The target is ribosome-binding factor A from Thermodesulfatator.

Target sequence (its residues carry no prefix): MKGHRDRRMADFIQEEISQIIREEISDPAFKEMITISRVEVSPDLKHARVYYQVHGGEEAEALVAQGFKRASSYIRRLIAKRLYTKFVPEIDFIPDKRTEEEARLEELFARIRHE

Starting antibody Fv (heavy chain H: and light chain L:, each numbered sequentially): VH: EVQLQQSGPELVKPGASVKMSCKASGYDFADHDMHWVKQKPGQGLEWIGYIFPFFDEIKYNEKFKGKATLTSDKSSSTAYMELSSLTSEDSAVYYCARLRRGNYWGQGTLVTVSA VL: DIVMTQSPATLSVTPGDRVSLSCRASQSVRDYLHWYRQKSHESPRLLIKYANTLESGIPSRFSGSGSGSDFTLSINSVEPEDVGVYYCQNKYSSVLTFGSGTKLEIK

Folding the sequences together gives this model.
Amino acid sequence: MKGHRDRRMADFIQEEISQIIREEISDPAFKEMITISRVEVSPDLKHARVYYQVHGGEEAEALVAQGFKRASSYIRRLIAKRLYTKFVPEIDFIPDKRTEEEARLEELFARIRHE
Amino acid sequence: EVQLQQSGPELVKPGASVKMSCKASGYDFADHDMHWVKQKPGQGLEWIGYIFPFFDEIKYNEKFKGKATLTSDKSSSTAYMELSSLTSEDSAVYYCARLRRGNYWGQGTLVTVSA
Amino acid sequence: DIVMTQSPATLSVTPGDRVSLSCRASQSVRDYLHWYRQKSHESPRLLIKYANTLESGIPSRFSGSGSGSDFTLSINSVEPEDVGVYYCQNKYSSVLTFGSGTKLEIK
Repeated sequence: MKGHRDRRMADFIQEEISQIIREEISDPAFKEMITISRVEVSPDLKHARVYYQVHGGEEAEALVAQGFKRASSYIRRLIAKRLYTKFVPEIDFIPDKRTEEEARLEELFARIRHE
Repeated sequence: EVQLQQSGPELVKPGASVKMSCKASGYDFADHDMHWVKQKPGQGLEWIGYIFPFFDEIKYNEKFKGKATLTSDKSSSTAYMELSSLTSEDSAVYYCARLRRGNYWGQGTLVTVSA
Repeated sequence: DIVMTQSPATLSVTPGDRVSLSCRASQSVRDYLHWYRQKSHESPRLLIKYANTLESGIPSRFSGSGSGSDFTLSINSVEPEDVGVYYCQNKYSSVLTFGSGTKLEIK
């Protein structure tokens, strides 16, 4: 029961943050350089970790990190307006430095371990 | 229903200043940037800038720096634009617009600078 | 600033005609391109967002295509109420720019 709720919330947050980047953030650096790769929500639904990939060097990573720090309360506010629950999780933005291929392989190995 | 109600027409003398208003209703005023657009008679649309109350952020088109000053009042959900040192080139209709999570325009404020 | 160039400047048509309006950006705006129509004495009205997405309440005779720097607005059967000036707008950068407009007239 709890696993389904946190997975549903993670999927919702990933969808909403992707839309926010596309529509709400006017800085071209965010539009060009950021992919939201996954969202993990704690079992108590009070914390969400939003993993993002930055397309660019170390300077781009620093700019994006600053941007998320500035915008985090705004993003949380926008997400809160669309959630069905009374609680809005705290949201942390975490750089995801793994490649798409590595993520695909990790997903495959996790599936094998659980079979 | 979202509405943007602009102040009435202004007839002003060269060299003077004028301040116009745009009152927003039907949404959370602080959550959206408010744009201002100039249209001279029979001509196209020219972006002036925006004010974003949540971030206390203002951005101007370079052409309008020193000409236009954008302010807002969160308690009255009203955005303002002041034009200074008026000349005949400032005679135009001025629109306010909300351009994110929807697309809404005020009815325009006609400014006429008489010689 | 990204310069938006529209053509033709004026287009005179007969009701029922299929028309295409061109918009070119001076650099790529990806799909961050919107189309507006402005009727005489009215505020602009959004028709197409993100190059090809029809805004709610806009008739299906309107469509948009293109990406990057070349965009087209199409009206597959022009009606008399479609008279007005059509503007493309860059939404890619924080500095918004509009094209010079295409005036659509009925003969």

All structures and binding outcomes here come from computed predictions, and none is measured.

## Variant 1

Q: H:F54 in CDR-H2 rests against target Y74 and R77, and L:Y50 in CDR-L2 against R22 and E23. What do H:F54M and L:Y50D do?

A: The modelled interface deteriorates sharply, leaving no reliable pose. Both replacements remove a ring that can lie flat against target side chains, and aspartate may also repel E23. Either could be responsible.

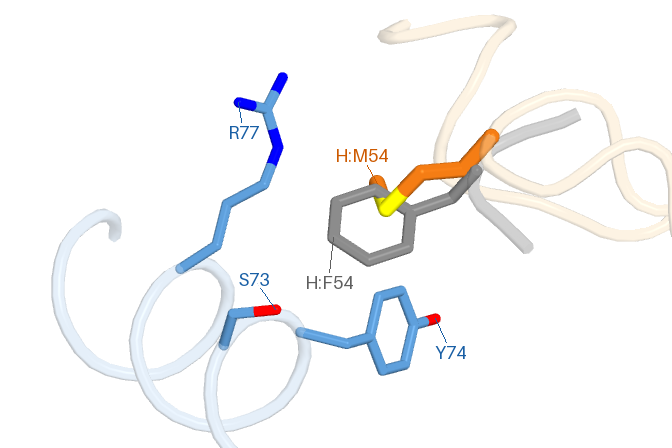
H:F54M on the earlier pose near S73, Y74 and R77, with the old side chain gray, the new one orange and target residues blue. Only one of the repeated predictions is pictured each time, with dashes for its possible hydrogen bonds; the text goes by what most predictions agree on, which may be fewer bonds.

## Variant 2

Q: L:Y32 in CDR-L1 lies against target K31, while L:Y92 in CDR-L3 hydrogen-bonds to E32. How do L:Y32E and L:Y92H fare?

A: Predicted binding is much weaker, and the antibody cannot be placed with confidence. Glutamate complements the charge of K31 but may be a poor substitute for a ring along its hydrocarbon stem. The histidine's share is unknown.

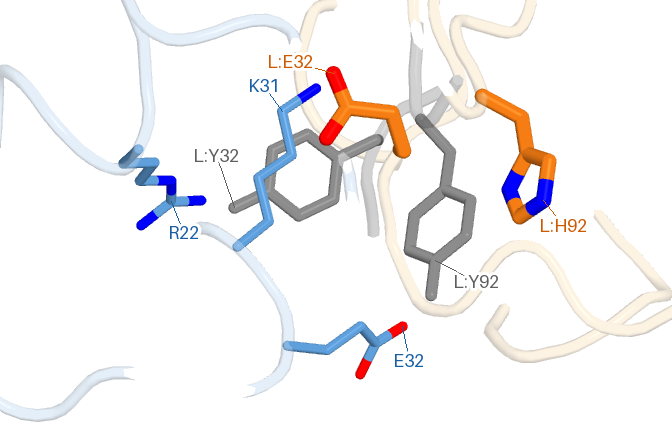
L:Y32E and L:Y92H on the earlier pose, with target R22, K31 and E32.

## Variant 3

Q: H:D28 in CDR-H1 forms a salt bridge with K81, H:F52 in CDR-H2 touches Y74, and L:Y50 meets R22 and E23. What follows from H:D28Q, H:F52Y and L:Y50K?

A: The combination is expected to hurt badly, and no dependable pose emerges. Neutralizing the aspartate, adding a hydroxyl near Y74 and losing the light-chain ring are all plausible causes.

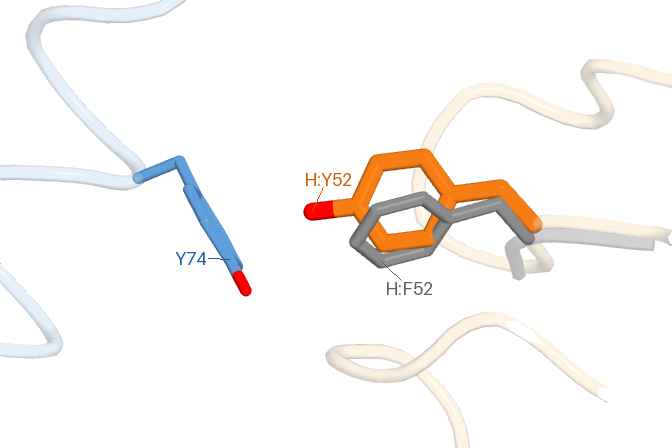
H:F52Y on the earlier pose, beside target Y74.

## Variant 4

Q: H:R100 in CDR-H3 binds both the side chain and backbone of E24, L:D31 in CDR-L1 pairs with R22, and L:Y92 hydrogen-bonds to E32. What happens with H:R100G, L:D31E and L:Y92L?

A: The modelled interface improves, and this becomes the running best. The new residues make only faint contact: H:G100 with E23, L:E31 with R22, and L:L92 with K31 and E32. Nearby, H:R101 gains a salt bridge to E16 and contact with Q19, and H:Y50 meets S26, though H:F55 leaves A71. Removing one of the adjacent arginines may let the other settle better, but no replacement can be credited alone.

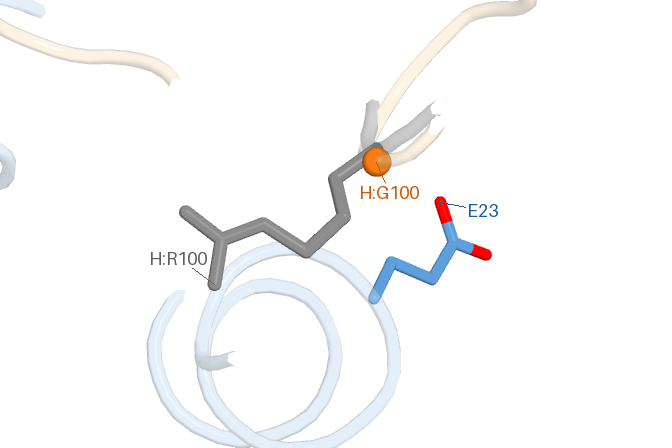
H:R100G near target E23, with the old binder superposed on the new pose.

## Variant 5

Q: H:D31 in CDR-H1 pairs with R77 and K81, touches L78 and hydrogen-bonds to Y74 through its backbone. H:F52 also touches Y74. What is the effect of H:D31V with H:F52W?

A: Predicted binding is far weaker, with no trustworthy pose. Valine cannot balance the positive charges on this target helix, and tryptophan may be too bulky beside Y74.

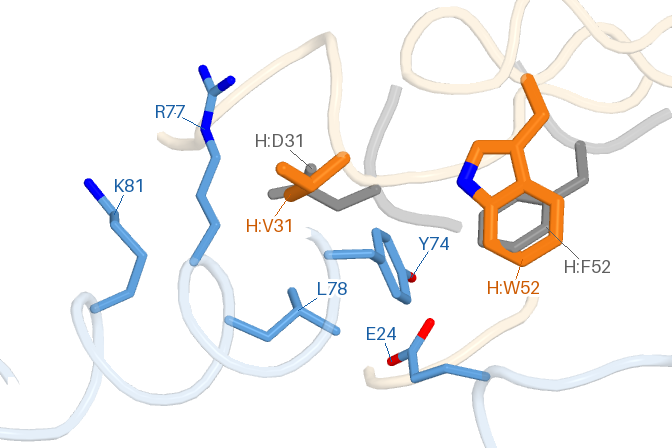
H:D31V and H:F52W, with target E24, Y74, R77, L78 and K81.

## Variant 6

Q: H:E57 in CDR-H2 pairs with R70. H:R101 bridges E16 and E24 and touches Q19, though it lies near the like-charged R82. Do H:E57G and H:R101Y help or hurt?

A: They are expected to hurt greatly, and the pose becomes uncertain. Neither new residue can form a salt bridge, which probably outweighs any relief of repulsion from R82.

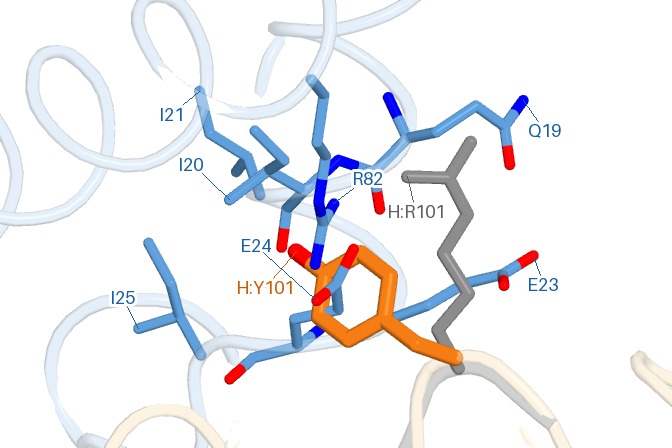
H:R101Y on the earlier pose, with target Q19, I20, E23, E24 and R82.

## Variant 7

Q: L:Y50 lies along R22 and E23 and now hydrogen-bonds to the R22 backbone, while L:S93 in CDR-L3 only grazes E32. What comes of L:Y50I and L:S93L?

A: The modelled interface deteriorates severely and yields no firm placement. Isoleucine is hydrophobic but has neither the flat face nor the hydroxyl of tyrosine. That seems the likelier cause, although the larger leucine could contribute.

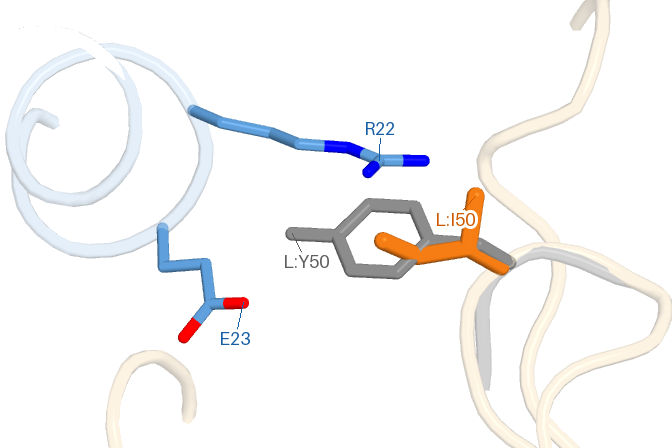
L:Y50I on the earlier pose, beside target R22 and E23.

## Variant 8

Q: In CDR-L3, L:K91 hydrogen-bonds to K31 through its backbone while bringing a like charge close to it, and L:V95 has no lasting target contact. How do L:K91R and L:V95P perform?

A: Predicted binding is stronger, so both join the running best. L:R91 only brushes K31, L:P95 stays off the target, and L:E31 gains a salt bridge to R22. Less repulsion at K31 or a loop stiffened by proline could explain the gain.

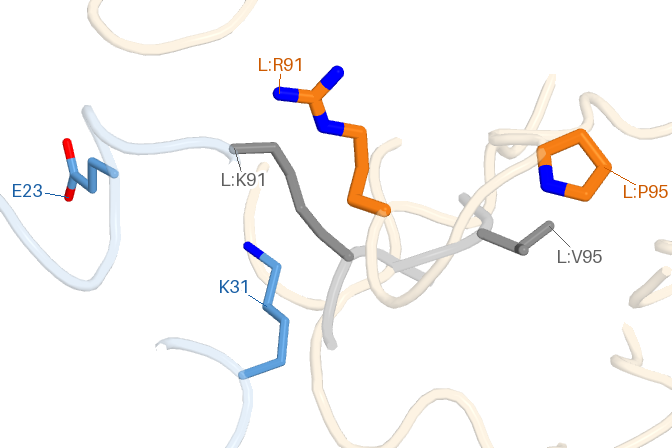
L:K91R and L:V95P, with target E23 and K31.

## Variant 9

Q: H:F52 touches Y74, and L:Y50 contacts E23 and R22, including the latter's backbone. What do H:F52S and L:Y50K bring?

A: The modelled interface deteriorates. L:K50 makes a salt bridge to E23 but gives up R22, and H:S52 loses steady contact. H:H35 gains a hydrogen bond to S26 and H:E57 pairs with R70, but L:E31 loses its R22 bridge and L:R91 nears the like charge of K31. The new polar contacts apparently do not repay the loss of the rings.

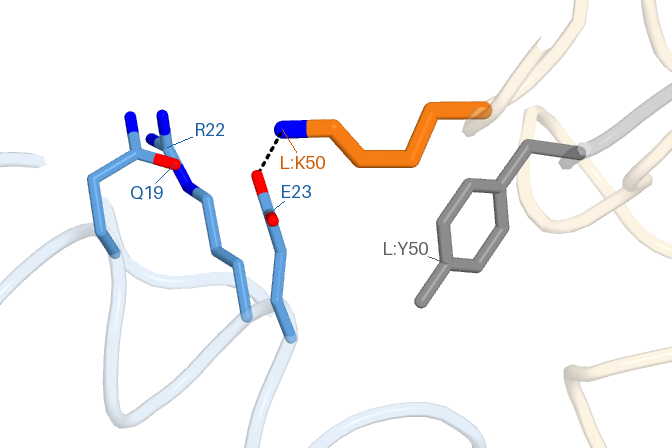
L:Y50K, with target Q19, R22 and E23.

## Variant 10

Q: H:F55 in CDR-H2 sits against A71 and Y74, and L:Y50 against R22 and E23. What results from H:F55W and L:Y50R?

A: Predicted binding is much weaker, and no convincing pose is found. Tryptophan may crowd the helix. Arginine could pair with E23, but it would also face the positive R22 without tyrosine's ring.

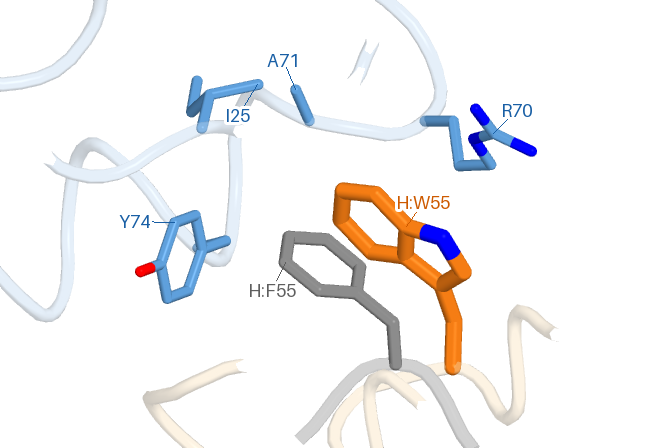
H:F55W, with target I25, R70, A71 and Y74.

## Variant 11

Q: H:D31 engages Y74, R77, L78 and K81, H:F52 touches Y74, and L:L92 now rests on K31. What about H:D31V, H:F52V and L:L92Y?

A: This set is expected to hurt heavily, with no reliable placement. The starting design tolerates tyrosine at L:92, so suspicion falls on the lost heavy-chain charge and ring. As in variant 5, those positions change together and cannot be separated.

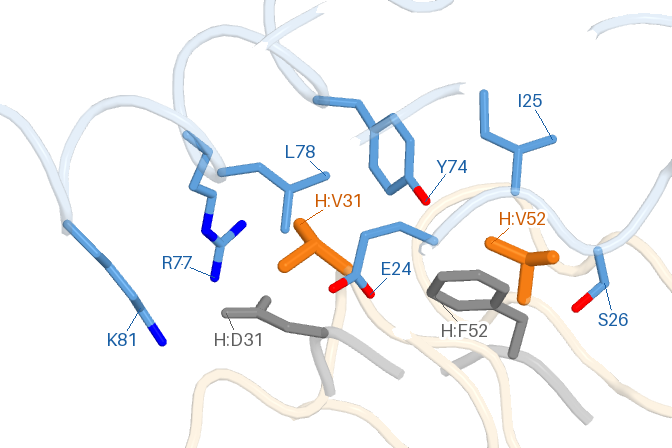
H:D31V and H:F52V, with target E24, Y74, R77, L78 and K81.

## Variant 12

Q: H:P53 in CDR-H2 makes no steady target contact, and L:E31 pairs with R22. Where do H:P53V and L:E31D lead?

A: The modelled interface improves, and both replacements are kept. L:D31, the starting residue again, retains the R22 salt bridge. H:V53 remains off the target, but H:F55 now reaches I25, while H:D33 loses a hydrogen bond to S26. Replacing proline may let the loop present its rings better, though the shorter acid could also matter.

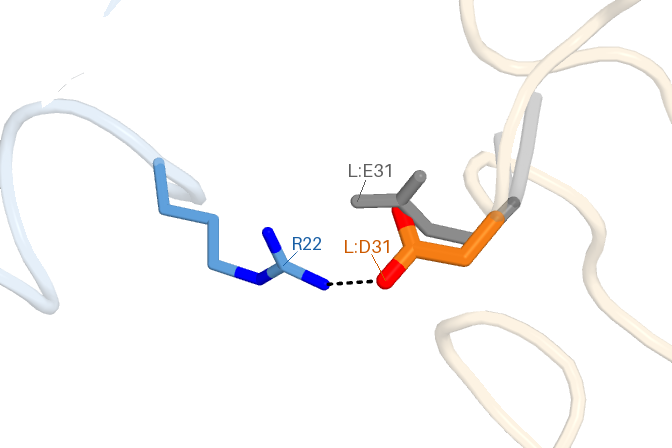
L:E31D beside target R22.

## Variant 13

Q: H:F54 lies against Y74 and R77, H:R101 bridges E16 and E24, and L:D31 pairs with R22. How do H:F54Y, H:R101I and L:D31T turn out?

A: Predicted binding is far weaker. H:I101 touches Q19, E23 and E24, with a hydrogen bond from its backbone to E24, but forms no salt bridge. L:T31 hardly reaches R22, and H:Y54 keeps Y74 but loses R77. H:F55 trades I25 for R70, while H:H32 and H:D33 gain hydrogen bonds to E24 and S26, respectively. The lost charge pairs probably count for more than these gains.

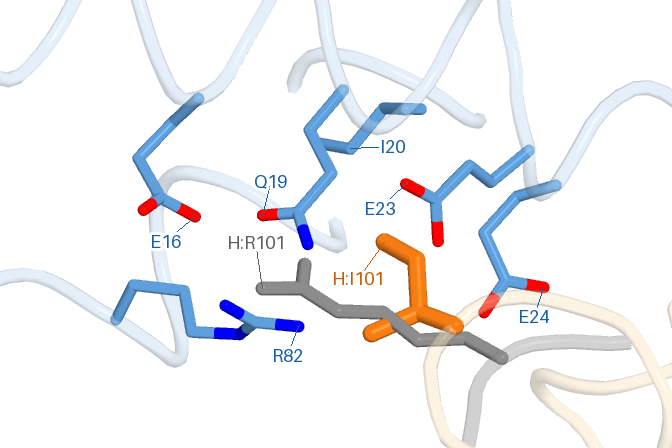
H:R101I, with target E16, Q19, I20, E23, E24 and R82.

## Variant 14

Q: Neither L:E55 in CDR-L2 nor L:S94 in CDR-L3 touches the target consistently. What do L:E55V and L:S94D do?

A: They are expected to help, and both enter the running best. Neither new residue makes steady contact, but the L:R91 backbone regains a hydrogen bond to K31. The effect may be indirect, as the contacts do not really explain it.

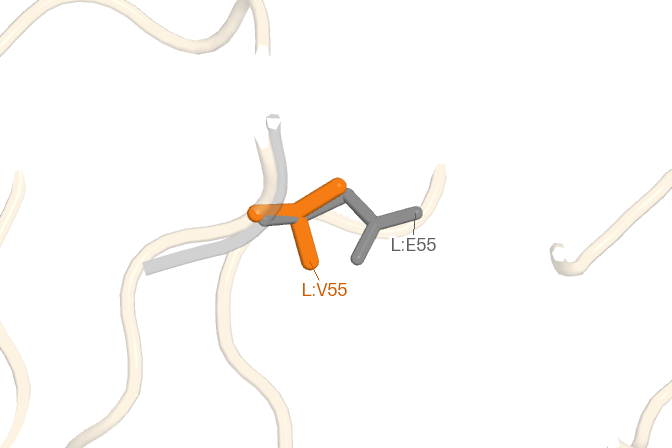
L:E55V, with no target residue close enough to draw.

## Variant 15

Q: H:D28 now pairs with both R77 and K81, and H:F54 rests against Y74 and R77. What happens with H:D28W and H:F54I?

A: The modelled interface deteriorates markedly, leaving the pose unresolved. Tryptophan removes a negative charge facing the basic helix, and branched isoleucine probably covers Y74 and R77 less well than a flat ring.

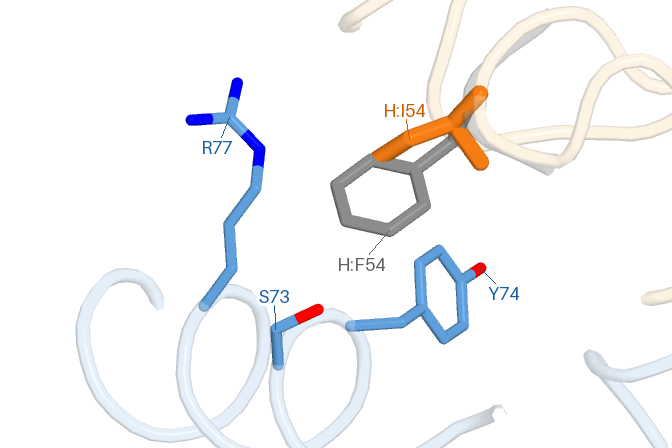
H:F54I on the earlier pose, with target S73, Y74 and R77.

## The resulting design

The overall best is variant 14: VH: EVQLQQSGPELVKPGASVKMSCKASGYDFADHDMHWVKQKPGQGLEWIGYIFVFFDEIKYNEKFKGKATLTSDKSSSTAYMELSSLTSEDSAVYYCARLGRGNYWGQGTLVTVSA VL: DIVMTQSPATLSVTPGDRVSLSCRASQSVRDYLHWYRQKSHESPRLLIKYANTLVSGIPSRFSGSGSGSDFTLSINSVEPEDVGVYYCQNRLSDPLTFGSGTKLEIK

It carries H:P53V, H:R100G, L:E55V, L:K91R, L:Y92L, L:S94D and L:V95P. Its modelled interface is confident, and its predicted binding is far stronger than the starting design's.

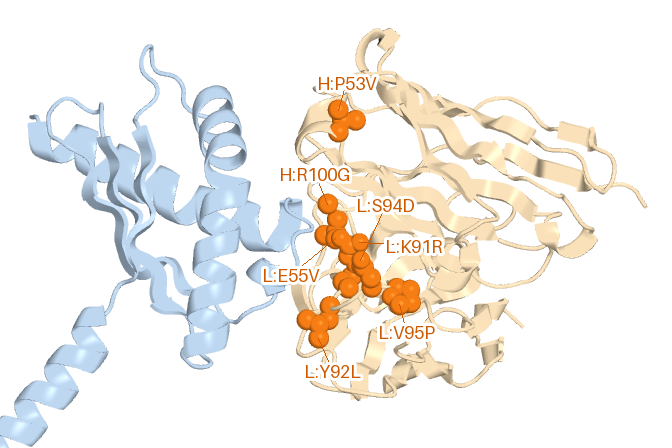
The final complex, with the target pale blue, the binder pale orange and side chains that differ from the start as orange spheres.

## What this target wants

Along the helix bearing Y74, the predictions favor phenylalanines at H:52, H:54 and H:55, with aspartates at H:28 and H:31 facing R77 and K81. Target E16 and E24 suit the arginine at H:101, while its neighbor H:100 can be glycine.

In the light chain, they favor tyrosine at L:50 against R22 and E23, an acid at L:31 for R22, and the framework lysine L:K49 for E23. Target K31 is held by the side chains of L:Y32 and L:L92 and by hydrogen bonds involving L:R30 and L:R91.

The predictions argue against neutralizing these charge pairs or exchanging the contacting rings at H:52, H:54, H:55, L:32 and L:50, even for other aromatics where those were tried. Gains come instead with changes at H:100 and at peripheral loop positions. Since every variant combines replacements, each single-position preference remains an inference.